User: An aspartate on one strand of NrdH-redoxin, from Actinomycetota, sits against both a lysine and an arginine of an antibody Fv. How do substitutions across this interface fare?

The target sequence is MEIKEVKVFTTPTCPFCVMAKDFLRTKGVDYVEKNVADDVDARQEMMELTGQAGVPVIFIDGDVVVGFNRTMLESLLTEN

The starting antibody is VH: EVQLQQSGPELVKPGASVKMSCKASGYTFINKLMHWVKQKPGQGLEWIGYIIAINGNTKYNEKFKGKATLTSDKSSSTAYMELSSLTSEDSAVYYCARLARNNYWGQGTLVTVSA VL: DIVMTQSPATLSVTPGDRVSLSCRASQSISEYLHWYRQKSHESPRLLIKYATTLESGIPSRFSGSGSGSDFTLSINSVEPEDVGVYYCQNSHGLTYTFGSGTKLEIK

Folding the sequences together gives this model.
């Protein structure tokens, strides 16, 4: 099953954001990184999606994970 | 099996409110968006908004702000929509849906607003 | 706001016909366009996601094409069970706008 739309909302100094990006890379998943510290539009998009300012936020094909949660991410990546 | 089981049909009077439910099973409810969609008889689909159960965050189609209120209950994996100040324009089938990689729709809740 | 315009509004066809349904967005939505079929008295069913990706369990006679603002759903050889209303749906930018629908009839 192909994953088509992955966005990762990050800040430059976020260790869990690095972990989330490394996880996705290891799974061979392409993603768009959105830096919410520097990009006002990215920050607004994250706030509309989750109502909170904590990073990382990972959007995958219409679903979202707040924070780095390996188990939830694995579940979303393997859903049929 | 993923299931979205919606509450039964409602016959209500103009000016009243109605609250309907959508019980989710077969997936992790808390971190997924739940969408609501309106369909008037013989007409098209109209997106109302979504809610995410983790913190109750919502986004609404501007047309439905003040008309629809979305809530959820994490412990029962149930999303709710309340429609207020009902008029005949609110008579429709209302769907809950996952509009994501895994796409699922409830069976719909018929609301009939009749004097 | 993104407006999704579908044409034609009604399409009457004979089984075996090849048909194409059009969906046009008022501005570019890249490939974030999805197609549904709704049969009478049923919930909508996803056919095509992200403009071109066939949903699991959907017959191969269905295909999607396009990107940006101009999209097409094709049915290679229409079957009687394909009767229903077809909707396109935008998901670009966390907006979830449906088109007005194309009713497909057999005759």
């Amino acid at each position: 099953m192909e994953i088509k739309e992955v966005k990762v909302f990050t800040t430059p100094t976020c260790p869990f954001c690095v972990m989330a990006k490394d996880f996705l890379r290891t799974k061979g998943v392409d993603y768009v990184e959105k830096n919410v510290a520097d990009d006002v539009d990215a920050r607004q998009e994250m706030m509309e999606l989750t109502g909170q300012a904590g990073v990382p936020v990972i959007f995958i094909d219409g679903d979202v994970v707040v924070g780095f949660n390996r188990t939830m991410l694995e579940s979303l990546l393997t859903e049929n | 099996e993923v299931q979205l089981q919606q509450s039964g049909p409602e016959l209500v009077k103009p000016g009243a409110s109605v609250k309907m439910s959508c019980k989710a099973s077969g997936y992790t409810f808390i971190n997924k968006l739940m969408h609501w969609v309106k369909q008037k008889p013989g007409q098209g689909l109209e997106w109302i908004g979504y809610i995410i159960a983790i913190n109750g965050n919502t986004k609404y189609n501007e047309k439905f702000k003040g008309k629809a209120t979305l809530t959820s209950d994490k412990s029962s994996s149930t999303a709710y929509m309340e429609l207020s100040s009902l008029t005949s324009e609110d008579s429709a089938v209302y769907y809950c849906a996952r509009l994501a990689r895994n796409n699922y729709w409830g069976q719909g809740t018929l609301v009939t607003v009749s004097a | 706001d993104i407006v999704m315009t579908q044409s034609p509004a009604t399409l009457s066809v004979t089984p075996g016909d090849r048909v194409s349904l059009s969906c046009r967005a008022s501005q570019s939505i890249s490939e974030y366009l999805h197609w549904y079929r709704q049969k009478s008295h049923e919930s909508p069913r996803l056919l095509i996601k992200y403009a071109t990706t066939l949903e699991s369990g959907i017959p191969s006679r269905f295909s999607g094409s396009g990107s940006g603002s101009d999209f097409t759903l094709s049915i290679n050889s229409v079957e009687p069970e394909d009767v229903g209303v077809y909707y396109c749906q935008n998901s670009h930018g966390l907006t979830y706008t449906f088109g007005s629908g194309t009713k497909l009839e057999i005759k």

Model: All structures and binding outcomes here are computed, and none is measured. Numbering runs sequentially along each chain, without an antibody scheme. Residues marked VH or VL are the antibody's, and all others are the target's. That aspartate is D63, which forms a salt bridge with VH R98. Each step is compared with the current lead, initially the starting design.

User: The first step is VH L to K at position 99, in CDR-H3, where leucine only grazes G62. What happens?

Model: Predicted binding is much weaker, with no reliable pose. So slight a contact does not explain the drop.

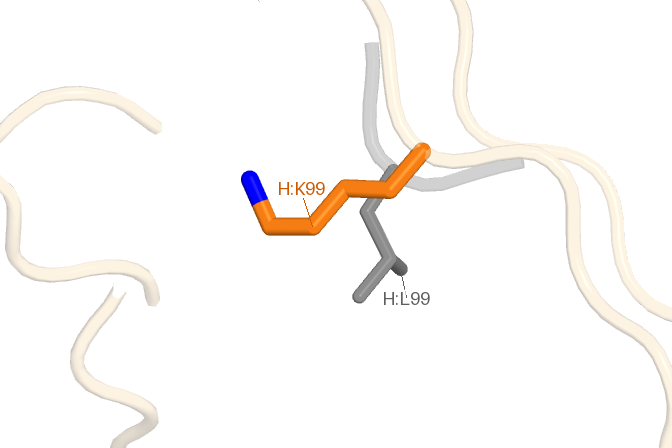
VH L to K at position 99, with the old side chain gray and the new one orange; target residues, blue in close-ups, are too distant to appear. Each close-up shows one of several predicted models, with close polar atoms joined by dashes; a bond that most other predictions lack is treated as absent in the text.

User: Take VH L to G at position 33, VH A to I at position 100 and VL L to M at position 94. The old residues rest on L49, on G62, and on L49 and F59, respectively.

Model: The set is predicted to be very harmful, and no dependable pose emerges. Glycine may strip hydrophobic cover from L49, though the effects cannot be separated.

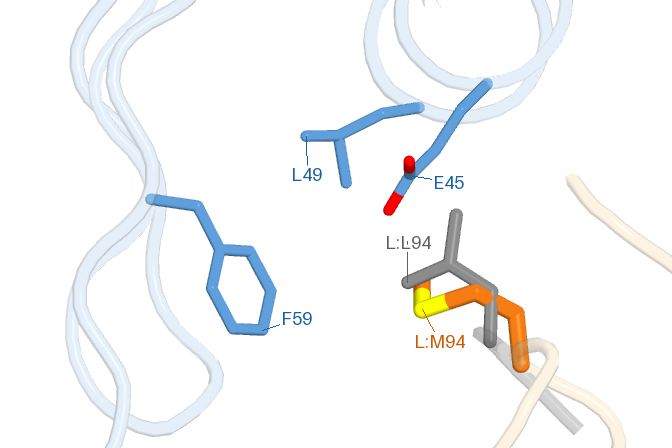
VL L to M at position 94, overlaid on the earlier pose, near E45, L49 and F59.

User: What about VH K to N at position 32, VH R to F at position 101 and VL T to S at position 53? The lysine touches D63 and L76, and the threonine brushes K4. The arginine contacts M1, I3 and D61 and hydrogen bonds to the backbone of L76 and E79.

Model: This is a far poorer predicted binder, with no trustworthy pose. Phenylalanine cannot donate the arginine's side-chain hydrogen bonds, which may contribute.

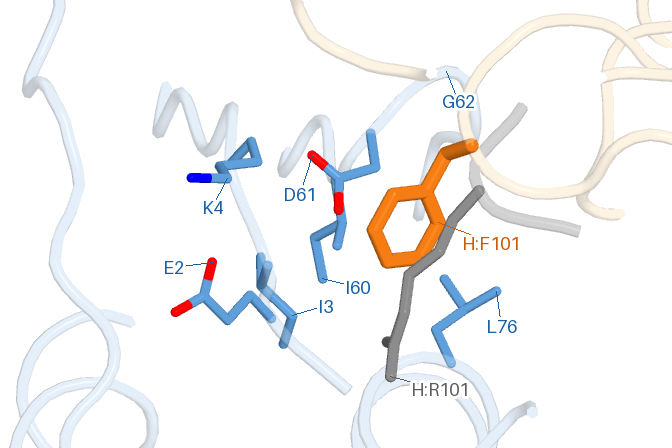
VH R to F at position 101, overlaid on the earlier pose, near I3, D61 and L76.

User: Suppose we combine VH K to T at position 32, I to L at position 52 and L to K at position 99. The old residues touch D63 and L76, V64, and marginally G62.

Model: Predicted binding is stronger, and this becomes the current lead. VH T32 hydrogen bonds to D63, VH L52 reaches T50 as well as V64, and VH L33 gains a backbone hydrogen bond with G62. A closer fit along this strand may help. VH K99 barely meets the target, and since it fared badly alone, its effect seems to depend on context.

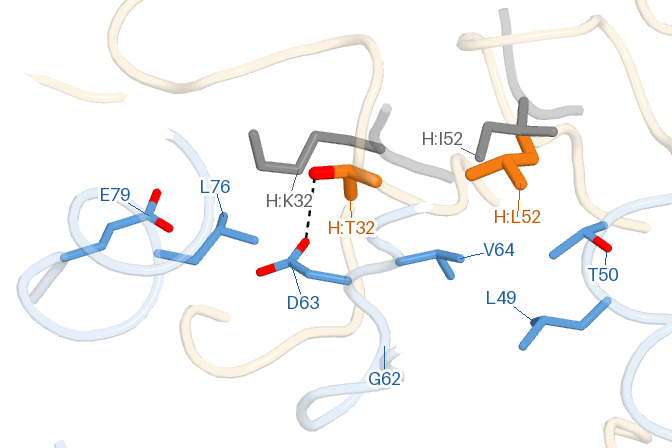
VH K to T at position 32 and I to L at position 52, near T50, D63 and V64.

User: Consider VH L to A at position 52, R to N at position 98 and R to V at position 101. The leucine covers T50 and V64, VH R98 pairs with D63 and E79, and VH R101 bonds to the backbone at both ends of the target chain.

Model: The modelled interaction gets much weaker, leaving no credible pose. Losing two positive charges beside an acidic surface, plus hydrophobic bulk, is a plausible cause.

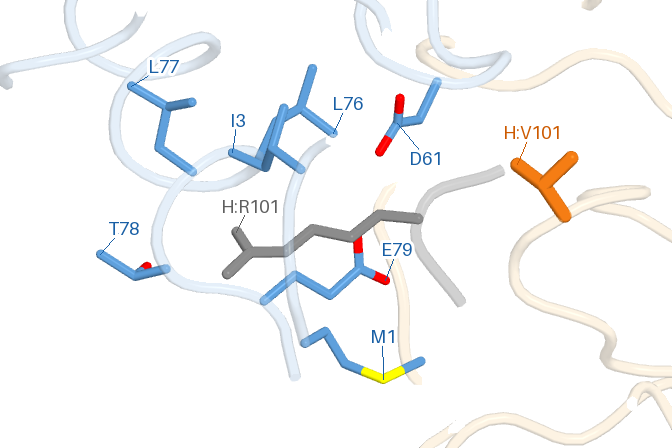
VH R to V at position 101, overlaid on the earlier pose, near M1, D61 and E79.

User: How about VH N to K at position 31, VH R to H at position 98 and VL G to D at position 93? The asparagine bonds to the V64 backbone and touches M72, the arginine bridges D63 and E79, and the glycine skims E48.

Model: Together they are predicted to impair binding severely. VH K31 gains a salt bridge to E79 but lacks the side-chain bond to V64. VH H98 hardly reaches D63, and VL D93 holds no contact. The new bridge probably cannot replace what is lost.

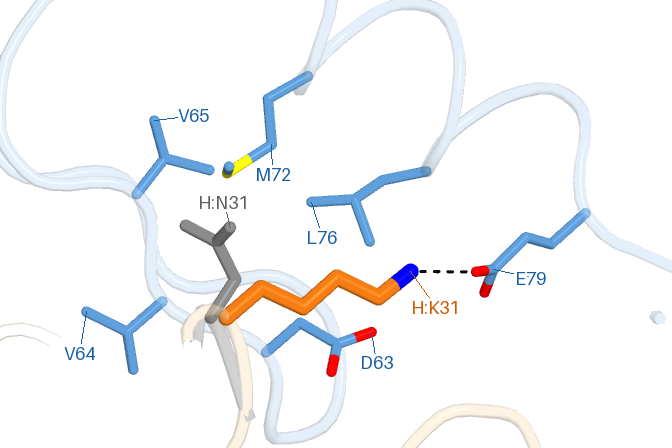
VH N to K at position 31, near D63, V64 and E79.

User: Try VH K to R at position 59, A to K at position 100 and R to W at position 101. The lysine pairs with E48, the alanine touches G62, and the arginine bonds to the backbone of M1, L76, L77 and E79.

Model: Predicted binding is far weaker. VH R59 keeps the E48 bridge, and VH K100 adds bridges to D63 and E79. VH W101 lies against E2, I3 and D61 but loses those backbone bonds, perhaps outweighing the gains.

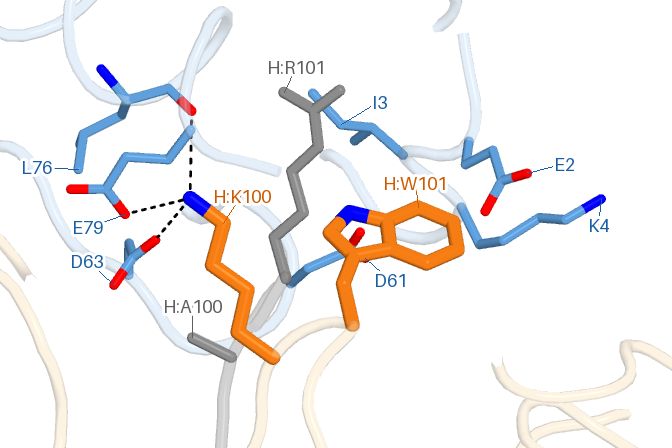
VH R to W at position 101 and A to K at position 100, near D61, D63 and E79.

User: And VH A to S at position 100 alone, where alanine rests on G62?

Model: It is predicted to be helpful and joins the current lead. Serine only brushes D61, G62 and D63, while the hydrogen bonds from VH T32 and VH L33 disappear. A small hydroxyl may suit these acidic surroundings, but the contacts do not explain the gain.

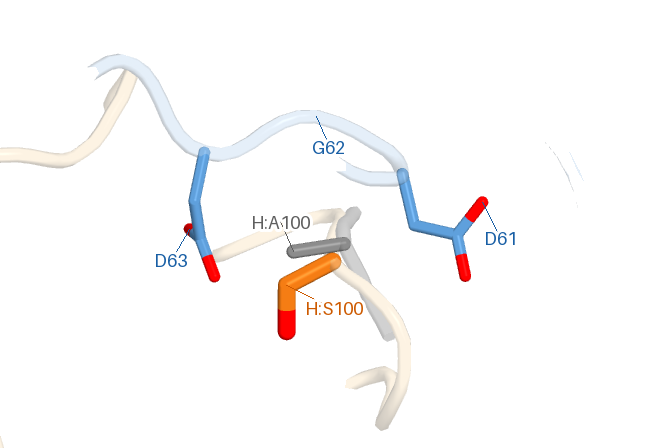
VH A to S at position 100, beside D61, G62 and D63.

User: Next come VH N to D at position 31, L to V at position 52 and S to T at position 100. The old residues meet V64 and M72, T50 and V64, and lightly D61 to D63.

Model: The result is a much poorer predicted binder, in a different pose. VH D31 touches T71, VH V52 grazes M72, and VH T100 holds no contact. Aspartate lacks asparagine's amide donor, so losing the bond to the V64 backbone could be involved.

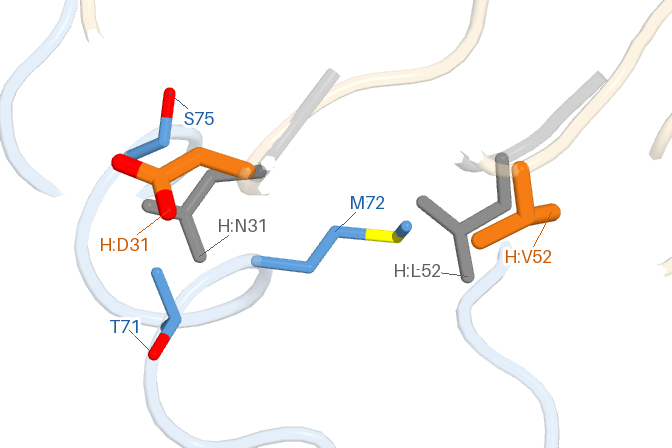
VH N to D at position 31 and L to V at position 52, with the old binder overlaid on the new pose, near T71 and M72.

User: What of VH T to N at position 28, I to V at position 54 and N to V at position 55? The threonine touches M72, the isoleucine touches V66, and the asparagine bonds to the T50 backbone.

Model: The modelled interaction gets stronger, so all three enter the current lead. VH N28 stays on M72, VH V54 eases away from V66, and VH V55 packs against T50. The bonds from VH T32 to D63 and VH L33 to G62 return, though VH R101 loses its backbone bond with D61. The loops may sit better, but no single substitution can take the credit.

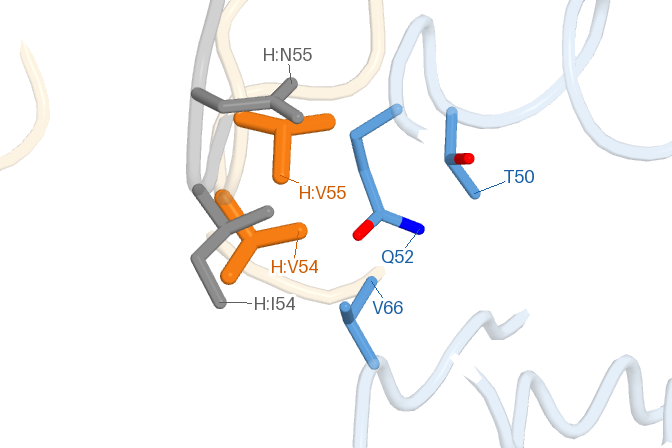
VH N to V at position 55 and I to V at position 54, near T50 and V66.

User: Take VH N to Y at position 57, VH R to F at position 101 and VL K to N at position 49. The old side chains all bond to target backbone: the asparagine at E48 and L49, the arginine at M1, L76, L77 and E79, and the lysine at E2.

Model: These are predicted to be very harmful. VH Y57 keeps the E48 bond, VH F101 offers only packing, and VL N49 loses contact. The VH K59 bridge to E48 and the VH L33 contact with L49 also vanish. New aromatic packing seems a poor trade for these losses.

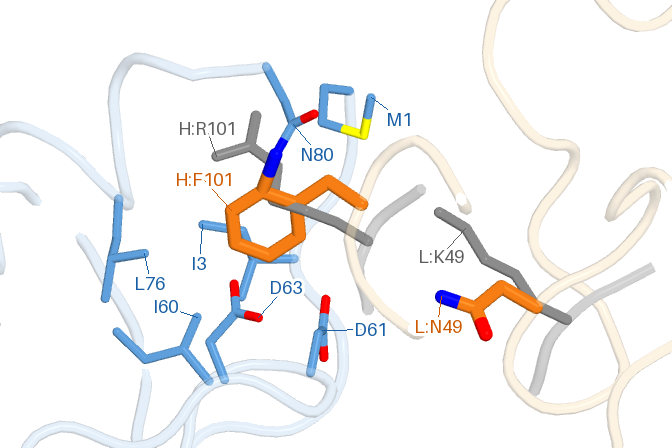
VH R to F at position 101 and VL K to N at position 49, near M1, I3 and D61.

User: How do VH N to I at position 31, VL Y to Q at position 50 and VL S to V at position 56 fare? The asparagine bonds to V64, the tyrosine lies on K4 and bonds to E5 and D61, and the serine touches M1.

Model: Predicted binding is weaker. VH I31 contacts M72 and L76 but bonds to V64 only through its backbone. VL Q50 retains just K4, and VL V56 leaves M1. The missing hydrogen bonds probably matter.

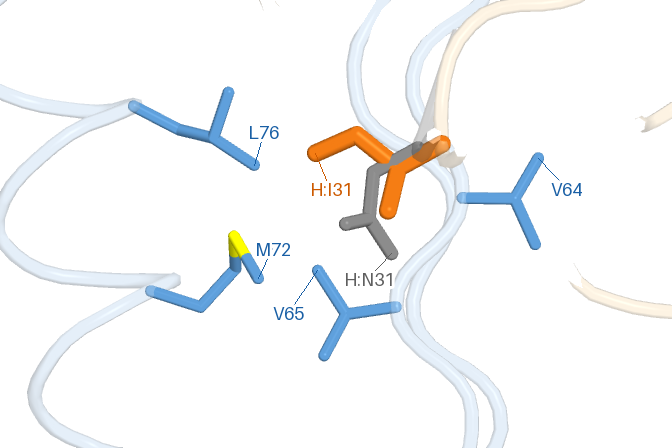
VH N to I at position 31, near V64, M72 and L76.

User: What about VL E to A at position 55, where glutamate barely reaches M1?

Model: It is predicted to be harmless, with no gain, and the current lead stays. Alanine makes no lasting contact, suggesting that this peripheral touch contributes little.

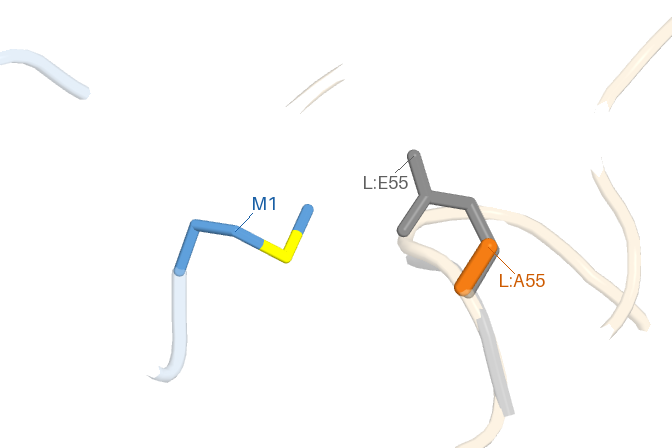
VL E to A at position 55, near M1.

User: And VH R to K at position 101, where arginine touches I3 and D61 and bonds to the backbone of M1, L76, L77 and E79?

Model: Predicted binding is about the same, and arginine is retained. Lysine contacts I3, D61 and E79, keeping only the L76 bond. A long, positively charged side chain may matter more than the full set of bonds.

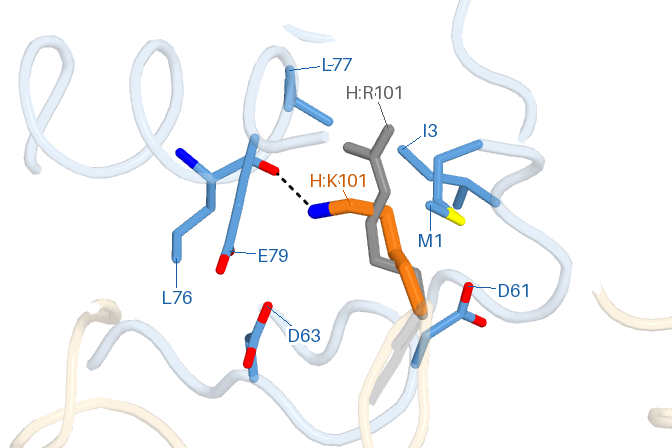
VH R to K at position 101, near I3, D61, L76 and E79.

User: Consider VH L to V at position 33. Leucine packs against L49, and its backbone bonds with G62.

Model: This is predicted to impair binding greatly. Valine preserves the backbone bond but falls short of L49. Because the substitution stands alone, it points to that hydrophobic reach as important.

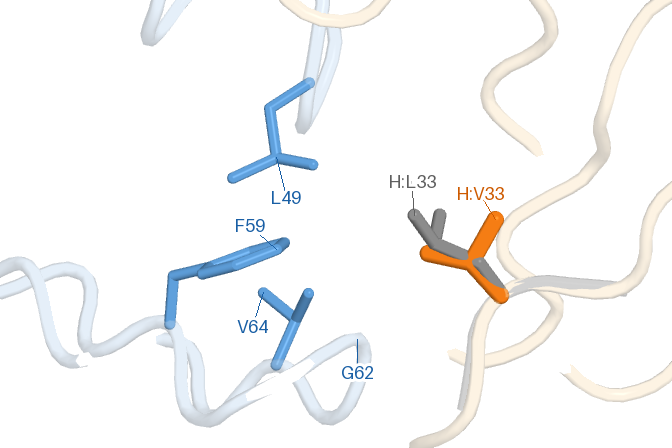
VH L to V at position 33, near L49, F59 and G62.

User: Try VH S to A at position 100, VH R to F at position 101 and VL Y to N at position 32. The serine skims D61 to D63, the arginine makes its backbone bonds, and the tyrosine rests on E5.

Model: The modelled interaction gets far weaker. Neither new VH residue holds a contact, and VL N32 scarcely touches E5. Lost CDR-H3 anchoring is a likely factor, and reversing the helpful serine substitution may add to it.

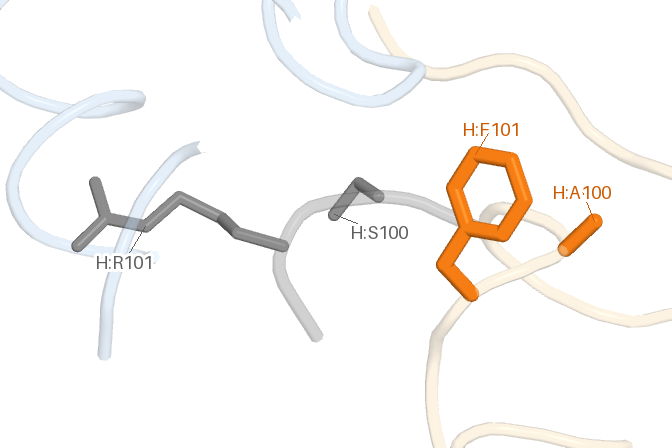
VH R to F at position 101 and S to A at position 100, with the old binder overlaid on the new pose and no target residue close enough to draw.

User: What happens with VH T to Q at position 32, where threonine hydrogen bonds to D63?

Model: The variant is a poorer predicted binder. Glutamine keeps the bond and adds packing on D63, so contacts alone do not explain this. A longer, more flexible side chain may fit less comfortably.

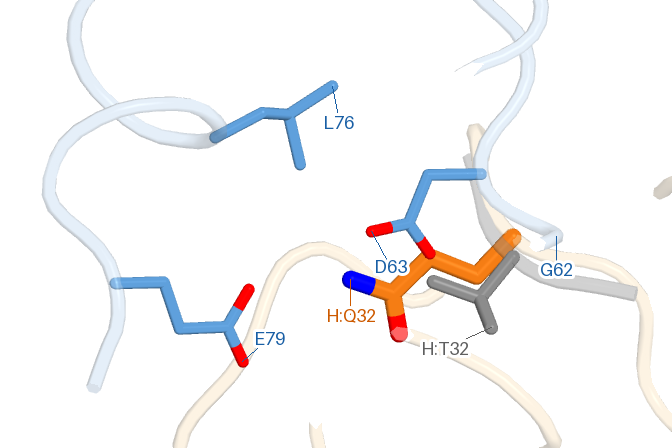
VH T to Q at position 32, near G62 and D63.

User: Suppose we make VH Y to F at position 50, VH S to R at position 100 and VL L to Q at position 94. The tyrosine bonds to the E48 backbone, the serine brushes D61 to D63, and the leucine touches E45, E48 and L49.

Model: Predicted binding is essentially unchanged, so the current lead stands. VH F50 packs against L49, and VL Q94 bonds to E45. VH R100 bridges D63 and E79, while VH R98 loses E79. The arginines may compete for one partner, and gains and losses may cancel.

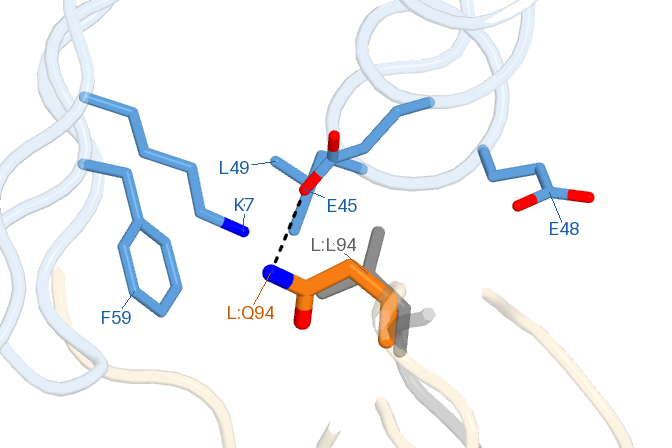
VL L to Q at position 94, near E45, L49 and F59.

User: Which design is best overall?

Model: The current lead is a far better predicted binder than the start, with a confidently modelled interface. It carries VH N28, T32, L52, V54, V55, K99 and S100, with VL unchanged.

Its sequence is VH: EVQLQQSGPELVKPGASVKMSCKASGYNFINTLMHWVKQKPGQGLEWIGYILAVVGNTKYNEKFKGKATLTSDKSSSTAYMELSSLTSEDSAVYYCARKSRNNYWGQGTLVTVSA VL: DIVMTQSPATLSVTPGDRVSLSCRASQSISEYLHWYRQKSHESPRLLIKYATTLESGIPSRFSGSGSGSDFTLSINSVEPEDVGVYYCQNSHGLTYTFGSGTKLEIK

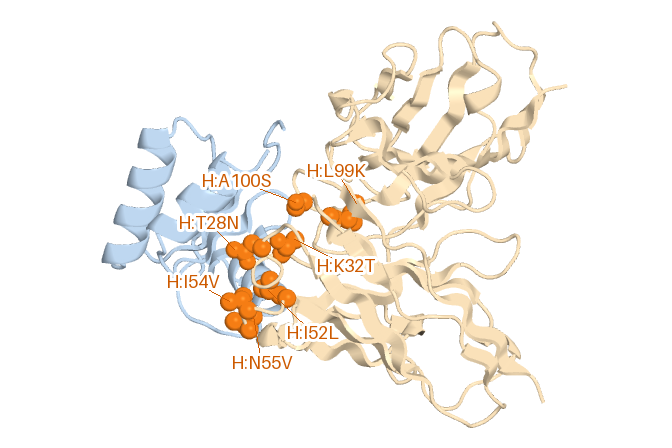
The final complex, with the target pale blue, the binder pale orange and side chains that differ from the start as orange spheres.

User: What does this target want from a binder?

Model: The predictions favor hydrophobic reach to L49 alongside well-placed polar partners for the acidic surface. Single substitutions give the clearest support: leucine over valine at VH 33, threonine over glutamine at VH 32, serine over alanine at VH 100, and either arginine or lysine at VH 101.

Combined substitutions suggest, less firmly, keeping VH R98 for D63 and E79, VH N31 and VH N57 as donors to target backbone, VH L52 against T50 and V64, and VL Y50 for E5 and D61.

The predictions argue against shortening VH L33 or lengthening VH T32. Every variant with an aromatic residue or valine at VH 101 also fares badly, though always alongside other substitutions. Extra salt bridges alone do not guarantee stronger predicted binding.